Computed substitutions in a nanobody against a YwqK family antitoxin from a Gemmatimonadota bacterium

The target was a toxin-antitoxin system YwqK family antitoxin; the sequence used may be one domain of it. The binder was a nanobody of 117 residues. Both chains are numbered sequentially from their first residue.

Target sequence: MTRILSLIGVVLVVGCGGPEPRDMETLQDPEPRDMGTLRGVDGLYLNPEEGQPYSGPVFGENNGKRMTGYLRDGKWDGPFESYHENGQLRRRGTYKDGVEDGPVEEYYDNGQVYEKGTYKDGEPCGEWFEGRTVTYDPC

Starting nanobody sequence: QVQLQESGGGLVQPGGSLRLSCAASGSISNSNAIGWYRQAPGKQRELVAAIIFAGRLKYADSVKGRFTISRDNAKNTVYLQMNSLKPEDTAVYYCTAILSFDLGRYWGQGTQVTVSS

The predicted pose of the binder on its target:
């Protein structure tokens, strides 16, 4: 007679290395956190209850202007988008370790391009549109 | 919508000083970055000084020891104290900020600084 309870319930549920809902949740798109529920200090975002830096997707809204982005260890890290009051895309870009890094696009509220280019470590690089084409040092 | 307005530019002799101010129409206390860029005719814009996340200060090598950035959050104002000015500091100086509530980058209209005898 095999003790199925000891074989199945304990060993199979221990979760030794396979993907678990927790692992899938951390890799997938959890519900975005309202930034208004975080404590922001000098661009660092903390959980108010424990004071630990927040990591995960976020959203915000102020006077009809929406944004979405990602935080890692309380700093901006990953793609972000922000919107004009009329709902049109205003700015789209990427952060790495708290600074802009990667392509960026910014638009007027009528959808016309305001600015486009690339950041590297928070500084403009390569070809930019700033009302005209401007060339910076290579990325 | 946040608007940035610079003031304090002008003509000054080499070795002189100027203090630039940038008044914001909204709170700057929780900004991801706020500071100053400059652009001389025919040149790319370049970072001068910034207060970035966690209150850290960043300066271009060309201005270290001569320029000091600071802010007064109660007045929603950022300052650039420019000492020991040189002709190569001649440029239009722009205030810029990345504000946390929308991650938008905002620019002022610029203020001219001219260092000439």
């Amino acid at each position: 007679m095999t003790r199925i309870l000891s074989l199945i319930g304990v060993v199979l549920v221990v979760g030794c290395g396979g993907p678990e809902p927790r692992d899938m949740e951390t890799l997938q798109d959890p519900e975005p956190r309202d930034m208004g529920t975080l404590r922001g200090v000098d661009g660092l975002y903390l959980n108010p209850e424990e004071g630990q830096p927040y990591s995960g997707p976020v959203f915000g809204e102020n006077n009809g202007k929406r944004m979405t982005g990602y935080l890692r260890d309380g700093k901006w890290d990953g793609p972000f988008e922000s919107y004009h009051e009329n709902g049109q895309l205003r700015r789209r870009g990427t952060y790495k370790d708290g600074v802009e890094d990667g392509p960026v696009e910014e638009y007027y509220d009528n959808g016309q391009v305001y600015e486009k280019g690339t950041y590297k470590d928070g500084e403009p690089c390569g070809e930019w549109f700033e009302g005209r084409t401007v060339t910076y040092d290579p990325c | 919508q946040v608007q940035l307005q610079e003031s304090g530019g002008g003509l000054v002799q080499p070795g002189g000083s100027l203090r630039l101010s940038c008044a914001a129409s909204g709170s700057i206390s929780n900004s991801n970055a706020i500071g100053w860029y400059r652009q001389a005719p025919g040149k790319q814009r370049e970072l001068v000084a910034a207060i970035i996340f966690a209150g850290r200060l960043k300066y271009a090598d060309s201005v270290k020891g001569r320029f000091t950035i600071s802010r007064d959050n109660a007045k929603n104002t950022v300052y650039l104290q420019m000492n020991s000015l040189k002709p190569e500091d001649t440029a239009v100086y722009y205030c810029t900020a990345i504000l946390s509530f929308d991650l938008g980058r905002y620019w002022g209209q610029g203020t001219q600084v001219t260092v000439s005898s």

Structures and outcomes alike came from computational prediction; nothing here was measured.

The modelled site ran across strands and loops of the target. At its center, binder Leu103, in CDR3, packed among target Met67, Trp76, Phe80 and Tyr95. Beside it, binder Asp102 formed a salt bridge with target Arg90. In CDR1, the Asn30 side chain hydrogen-bonded to target Tyr45 and to the backbone of target Asp42 and Gly43. In CDR2, Phe53 packed on target Lys75, Gly98 and Val99, and Lys58 paired with target Glu123. Framework Arg45 paired with target Glu115 and Glu130. Each design below was compared with the running best, which at first was this starting nanobody.

The first design combined two CDR3 substitutions, I98F and F101V. Ile98 had packed on target Glu100, and Phe101 on target Asn62. If the pair is tested, it should come out far behind the running best, according to the prediction, so the starting nanobody was kept. The model gave no dependable placement for the new side chains. The bulkier ring at 98 may have fitted poorly, though the two changes cannot be separated.

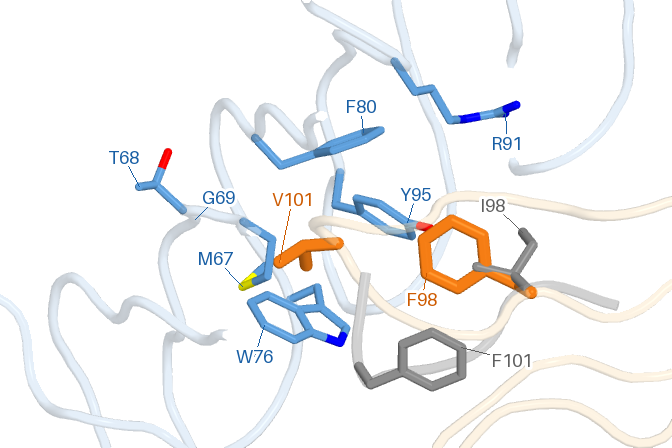
Close-up of I98F and F101V laid onto the earlier design's pose, with the old side chains gray, the new ones orange and target residues, including Met67, Trp76, Phe80 and Tyr95, blue. These views use one predicted model apiece and draw its polar contacts as dashes; only those that persist from model to model count as bonds in the text.

The second design carried I98H and D102Y, both in CDR3. Ile98 had packed on target Glu100; Asp102 had formed the salt bridge with target Arg90 and a hydrogen bond from its backbone to target Ser82. The substitutions were predicted to reduce affinity for the target greatly, and the running best was unchanged. No reliable contacts could be read for either residue. Tyrosine lacks the negative charge that had faced Arg90, a likely part of the loss.

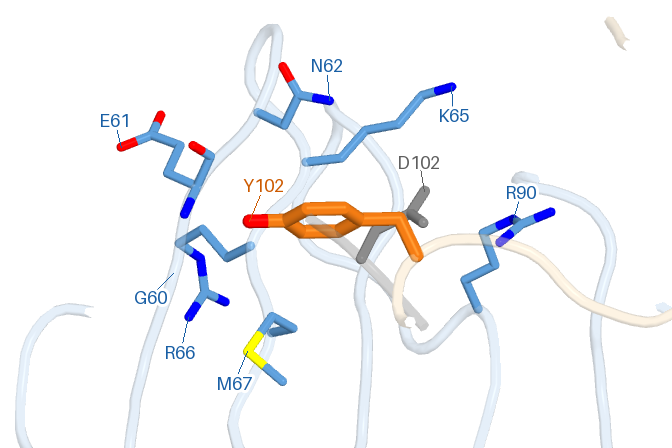
Close-up of D102Y with target residues including Asn62, Met67 and Arg90.

The third design joined A54H in CDR2 to S100V in CDR3. Ala54 had shared a backbone-to-backbone hydrogen bond with target Asp42, and Ser100 had packed on target Tyr45. The prediction flagged a possible affinity loss, clear but not large, and the design was set aside. Both original contacts persisted. Binder Asn32 gained hydrogen bonds to target Trp76 and Tyr95, but Asn30 lost those to Tyr45 and to the backbone of Asp42 and Gly43, which may have contributed to the loss.

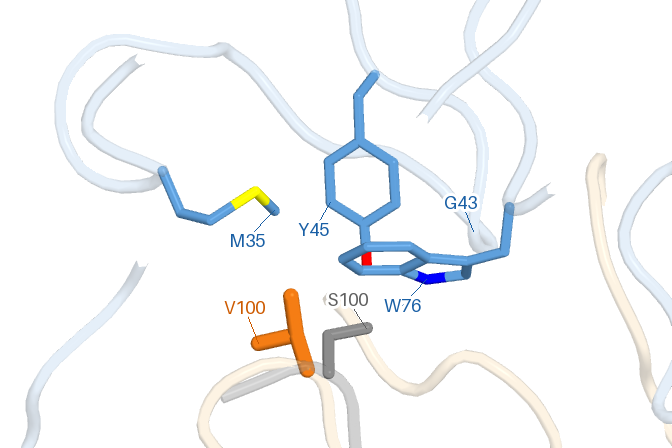
Close-up of S100V with target residues Met35, Gly43, Tyr45 and Trp76.

The fourth design paired S31G in CDR1 with L103I in CDR3. Ser31 had made only slight contact with target Asp42 and Gly43, while Leu103 occupied the central hydrophobic patch. Bearing these substitutions, the binder was predicted to bind the target less strongly, and the running best stood. Ile103 kept all four of its predecessor's partners, so its own contacts did not explain the result. Asn30 again lost its three hydrogen bonds, a possible factor, even as binder Tyr37 and Lys58 gained polar contacts with target Gly122 and Asp121.

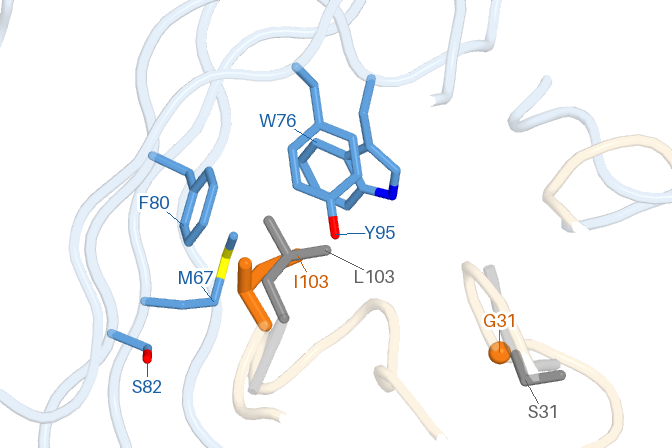
Close-up of S31G and L103I with target residues including Met67, Trp76, Phe80 and Tyr95.

The fifth design combined F53L in CDR2 with S100T in CDR3. Phe53 had packed on target Lys75, Gly98 and Val99, and Ser100 on target Tyr45. If tested, this design should come out far behind the running best, by prediction, and it was not carried forward. The new side chains had no trustworthy placement. Leucine remained hydrophobic and threonine small and polar, so the size of the loss was left unexplained.

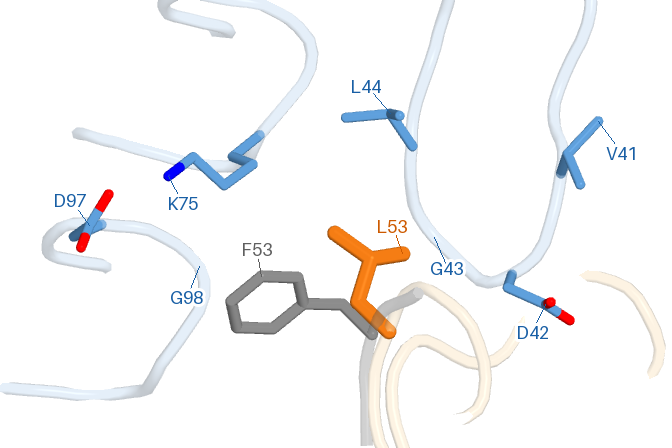
Close-up of F53L laid onto the earlier design's pose, with target residues including Asp42, Gly43, Lys75 and Gly98.

The sixth design made four substitutions: F53P in CDR2, and S100M, F101H and G104H in CDR3. Before them, Phe53 packed on target Lys75, Gly98 and Val99, Ser100 on Tyr45 and Phe101 on Asn62; Gly104 only grazed Arg90 and Arg91. Together they were predicted to enhance affinity for the target greatly, and this design became the running best. Met100 now packed on target Gly40, Gly43, Leu44 and Tyr45, with a backbone hydrogen bond to Tyr45. His104 packed on Arg90 and hydrogen-bonded to Glu106. Pro53 held Lys75 and Gly98 and reached Gly43, while His101 made only light contacts. The larger side chains at 100 and 104 plausibly helped, but the individual shares are unknown.

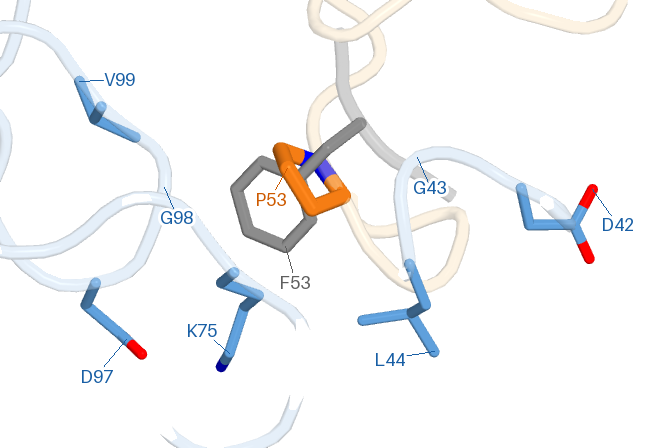
Close-up of F53P with target residues including Gly43, Lys75, Gly98 and Val99.

The seventh design added I52L in CDR2 and L103F in CDR3. Ile52 had packed on target Val99, and Leu103 on Met67, Trp76, Phe80 and Tyr95. The prediction flagged a possible affinity gain of clear but moderate size, and the design became the running best. Leu52 still packed on Val99. Phe103 kept its four partners and added a backbone hydrogen bond to target Arg91. An aromatic ring probably suited this largely aromatic patch, though I52L may have shared in the gain.

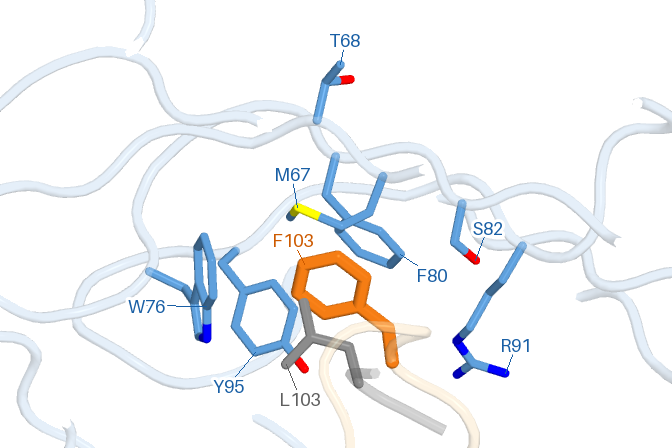
Close-up of L103F with target residues including Met67, Trp76, Phe80, Arg91 and Tyr95.

The eighth design carried L52R, A54S and R56S in CDR2 and F103N in CDR3. Leu52 had packed on target Val99; Ala54 had bonded to Asp42 through its backbone and packed on Leu44; Arg56 had lightly touched Val99 and Asp121; Phe103 had filled the central patch. Bearing these substitutions, the binder was predicted to bind the target much less strongly, and the running best was retained. None of the four new residues could be placed with confidence. Polar asparagine in a hydrophobic patch was a likely contributor.

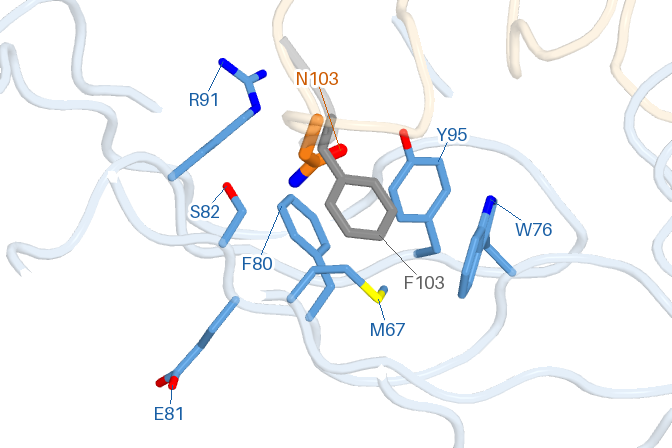
Close-up of F103N laid onto the earlier design's pose, with target residues including Met67, Trp76, Phe80 and Tyr95.

The ninth design combined N30Y in CDR1 with P53Y in CDR2. Asn30 had packed on target Gly40 and Tyr45 and hydrogen-bonded to Tyr45 and the backbone of Val41 and Gly43. Pro53 had packed on Gly43, Lys75 and Gly98. If tested, the design should come out behind the running best, by prediction, and it was not adopted. Tyr30 only skimmed Gly40 and Tyr45. Tyr53 exchanged Gly98 for Leu44 and Tyr45. Losing the Asn30 hydrogen bonds may have outweighed the added ring contacts.

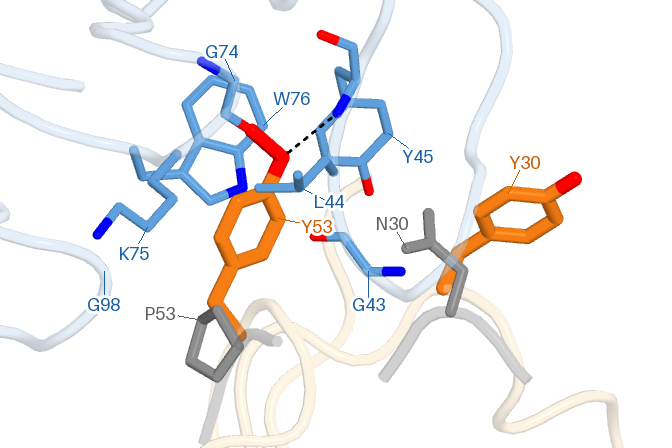
Close-up of N30Y and P53Y with target residues including Gly43, Leu44, Tyr45 and Lys75.

The tenth design made S29N in CDR1, P53D and R56K in CDR2, and D102T in CDR3. Ser29 had shared a backbone-to-backbone hydrogen bond with target Asp42, Pro53 had packed on Gly43, Lys75 and Gly98, Arg56 had made slight contacts, and Asp102 had paired with Arg90. The set was predicted to reduce affinity for the target greatly, leaving the running best in place. No contacts could be assigned with confidence. Threonine, like the earlier tyrosine at 102, lacks the charge to pair with Arg90, a probable part of the loss.

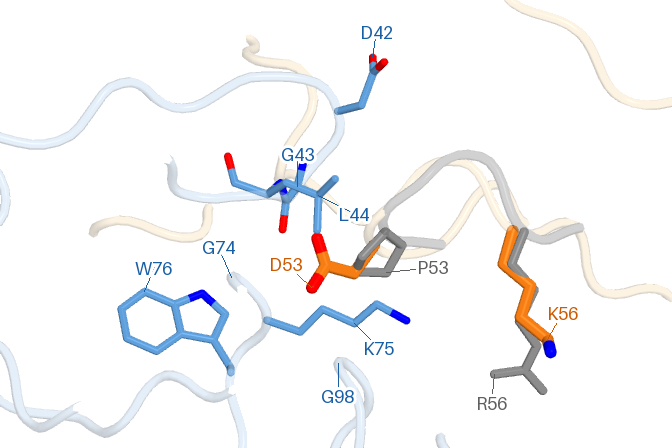
Close-up of P53D and R56K laid onto the earlier design's pose, with target residues including Asp42, Gly43, Lys75 and Gly98.

The eleventh design paired N30D in CDR1 with H101F in CDR3. Asn30 had made the hydrogen bonds just described, and His101 had packed on target Met35 and Tyr45. The prediction flagged a possible affinity loss, clear but not large, and the running best remained. Asp30 kept only faint contact with Gly40 and Tyr45, while Phe101 shifted to Gly60, Glu61 and Asn62. Binder Arg56 gained a salt bridge with target Asp121. The lost Asn30 hydrogen bonds may again have contributed.

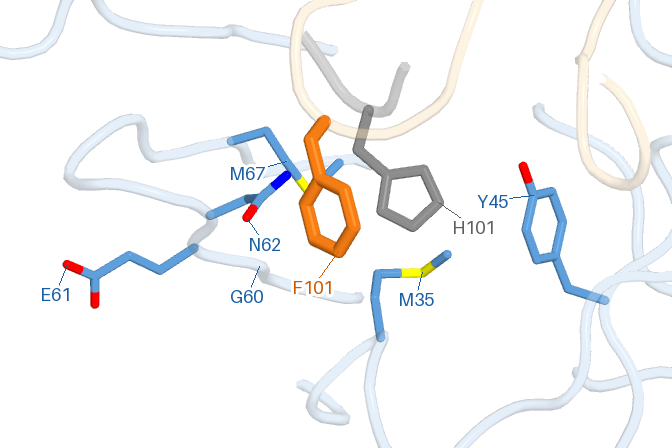
Close-up of H101F with target residues including Met35, Tyr45, Glu61 and Asn62.

The twelfth design carried S31I in CDR1 and R56I in CDR2. Both residues were peripheral: Ser31 brushed target Asp42 and Gly43, and Arg56 brushed Val99 and Asp121. Bearing these substitutions, the binder was predicted to bind the target more strongly, by a clear but moderate margin, and it became the running best. Ile31 barely met Gly43 and Ile56 barely met Lys75, while Phe103 additionally packed on Glu81. These small changes did not really explain the gain.

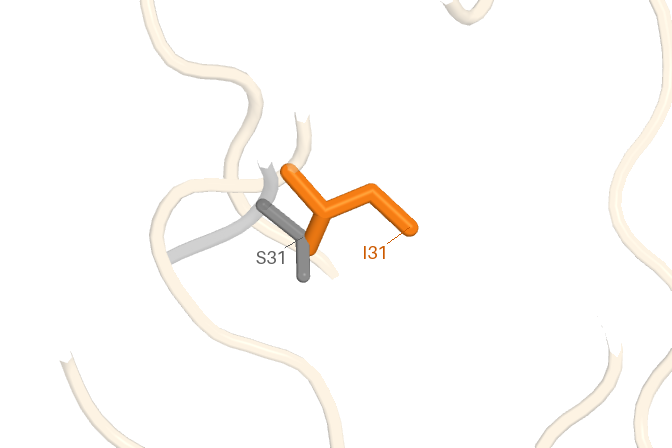
Close-up of S31I, where no target residue is close enough to be drawn.

The thirteenth design changed four CDR3 residues: M100L, H101R, H104R and R105Q. Met100 had packed on target Gly40, Gly43, Leu44 and Tyr45; His101 had packed on Met35; His104 had packed on Arg90, Glu106 and Tyr114 and hydrogen-bonded to Glu106; Arg105 had lightly touched Glu100 and Tyr119. If tested, the design should come out far behind the running best, by prediction, and it was rejected. The new side chains had no dependable placement. Arginine at 104 would put like charge near target Arg90, one plausible cause among four changes.

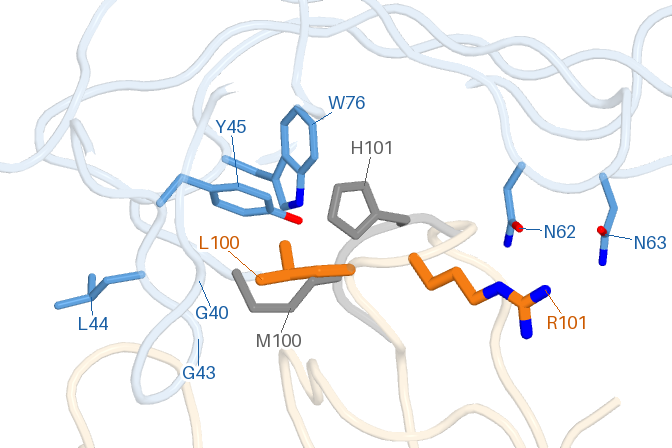
Close-up of M100L and H101R laid onto the earlier design's pose, with target residues including Gly43, Leu44, Tyr45 and Asn62.

The fourteenth design combined N30I in CDR1 with I56F in CDR2. In the running best, Asn30 only grazed target Gly40, and Ile56 only grazed Lys75. The substitutions were predicted to reduce affinity for the target greatly, so the running best did not change. Both new residues kept the same faint contacts. Lys58 lost its hydrogen bond to the Asp121 backbone and Phe103 its packing on Glu81, but these losses seemed too small to account for so large a drop.

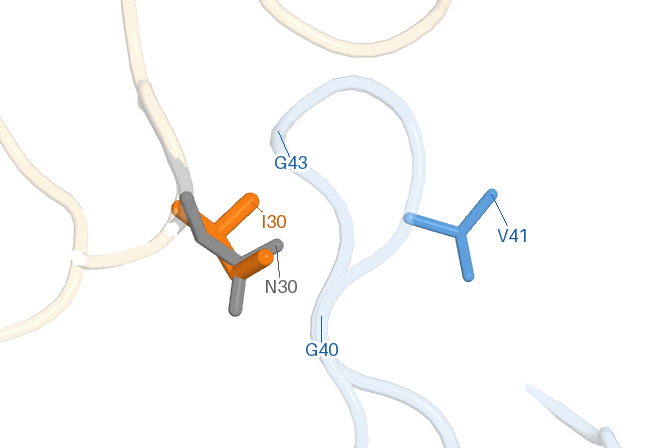
Close-up of N30I with target residues Gly40, Val41 and Gly43.

The fifteenth design placed two acids in CDR2, L52D and G55D. Leu52 had packed on target Val99, and Gly55 had lightly touched Asp42. The prediction flagged a possible affinity loss, and a large one; the running best was kept. Neither aspartate could be placed reliably. Negative charge at 55, close to target Asp42, was a likely source of repulsion.

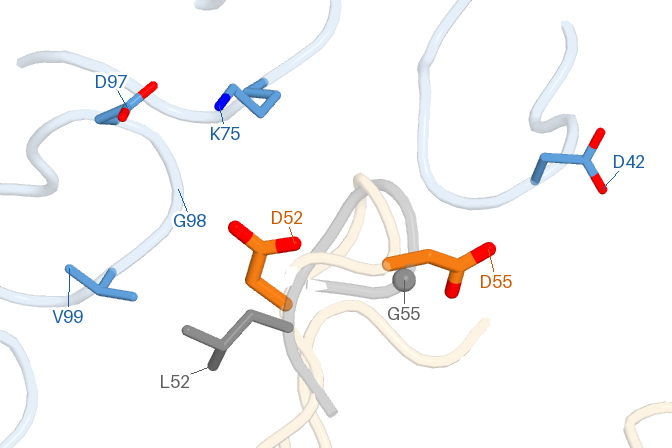
Close-up of L52D and G55D laid onto the earlier design's pose, with target residues including Asp42, Lys75 and Val99.

The sixteenth design joined G55D in CDR2 to I98L in CDR3. Gly55 had lightly touched target Asp42, and Ile98 had lightly touched Tyr95 and Glu100. Bearing these substitutions, the binder was predicted to bind the target much less strongly, and it was not carried forward. Here Asp55 was placed, with its charge close to the like charge of Asp42, which probably counted against it. Leu98 kept only the slight contact with Tyr95.

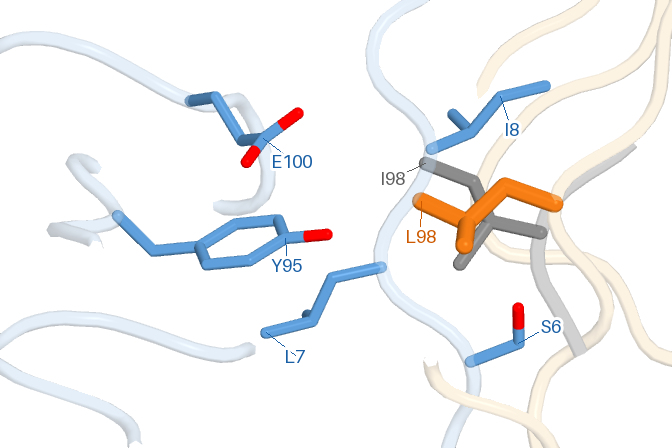
Close-up of I98L with target residues including Leu7, Ile8, Tyr95 and Glu100.

The overall best was therefore the twelfth design, predicted to bind far more strongly than the starting nanobody. It differed by S31I, I52L, F53P, R56I, S100M, F101H, L103F and G104H.

Final nanobody sequence: QVQLQESGGGLVQPGGSLRLSCAASGSISNINAIGWYRQAPGKQRELVAAILPAGILKYADSVKGRFTISRDNAKNTVYLQMNSLKPEDTAVYYCTAILMHDFHRYWGQGTQVTVSS

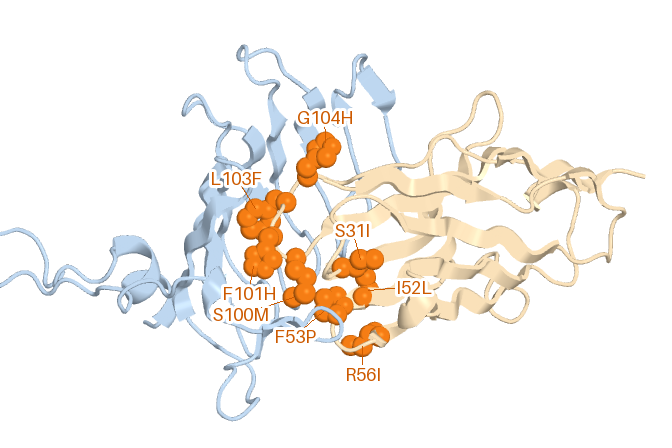
The whole final complex, with the target pale blue, the binder pale orange and the side chains that differ from the start shown as orange spheres.

The predictions favor a binder that fills the patch of target Met67, Trp76, Phe80 and Tyr95 with a large hydrophobic side chain at 103, where phenylalanine fared best and polar asparagine appeared in a failed set. They favor an acid at 102 to pair with target Arg90, and methionine at 100 to cover Gly40 through Tyr45. Histidine at 104, near Arg90 and Glu106, and at 101, near Met35, belonged to the best design. In CDR2, they favor a hydrophobic residue at 52 against Val99, proline at 53, and lysine at 58 facing Asp121 and Glu123. Position 55 is best left as glycine: aspartate there, beside Asp42, was in two designs with large predicted losses. Asn30 is also best kept, since tyrosine, aspartate and isoleucine all accompanied losses, although the best design did not depend on its hydrogen bonds. Every design changed at least two residues, so these preferences remain inferences about positions, not isolated effects.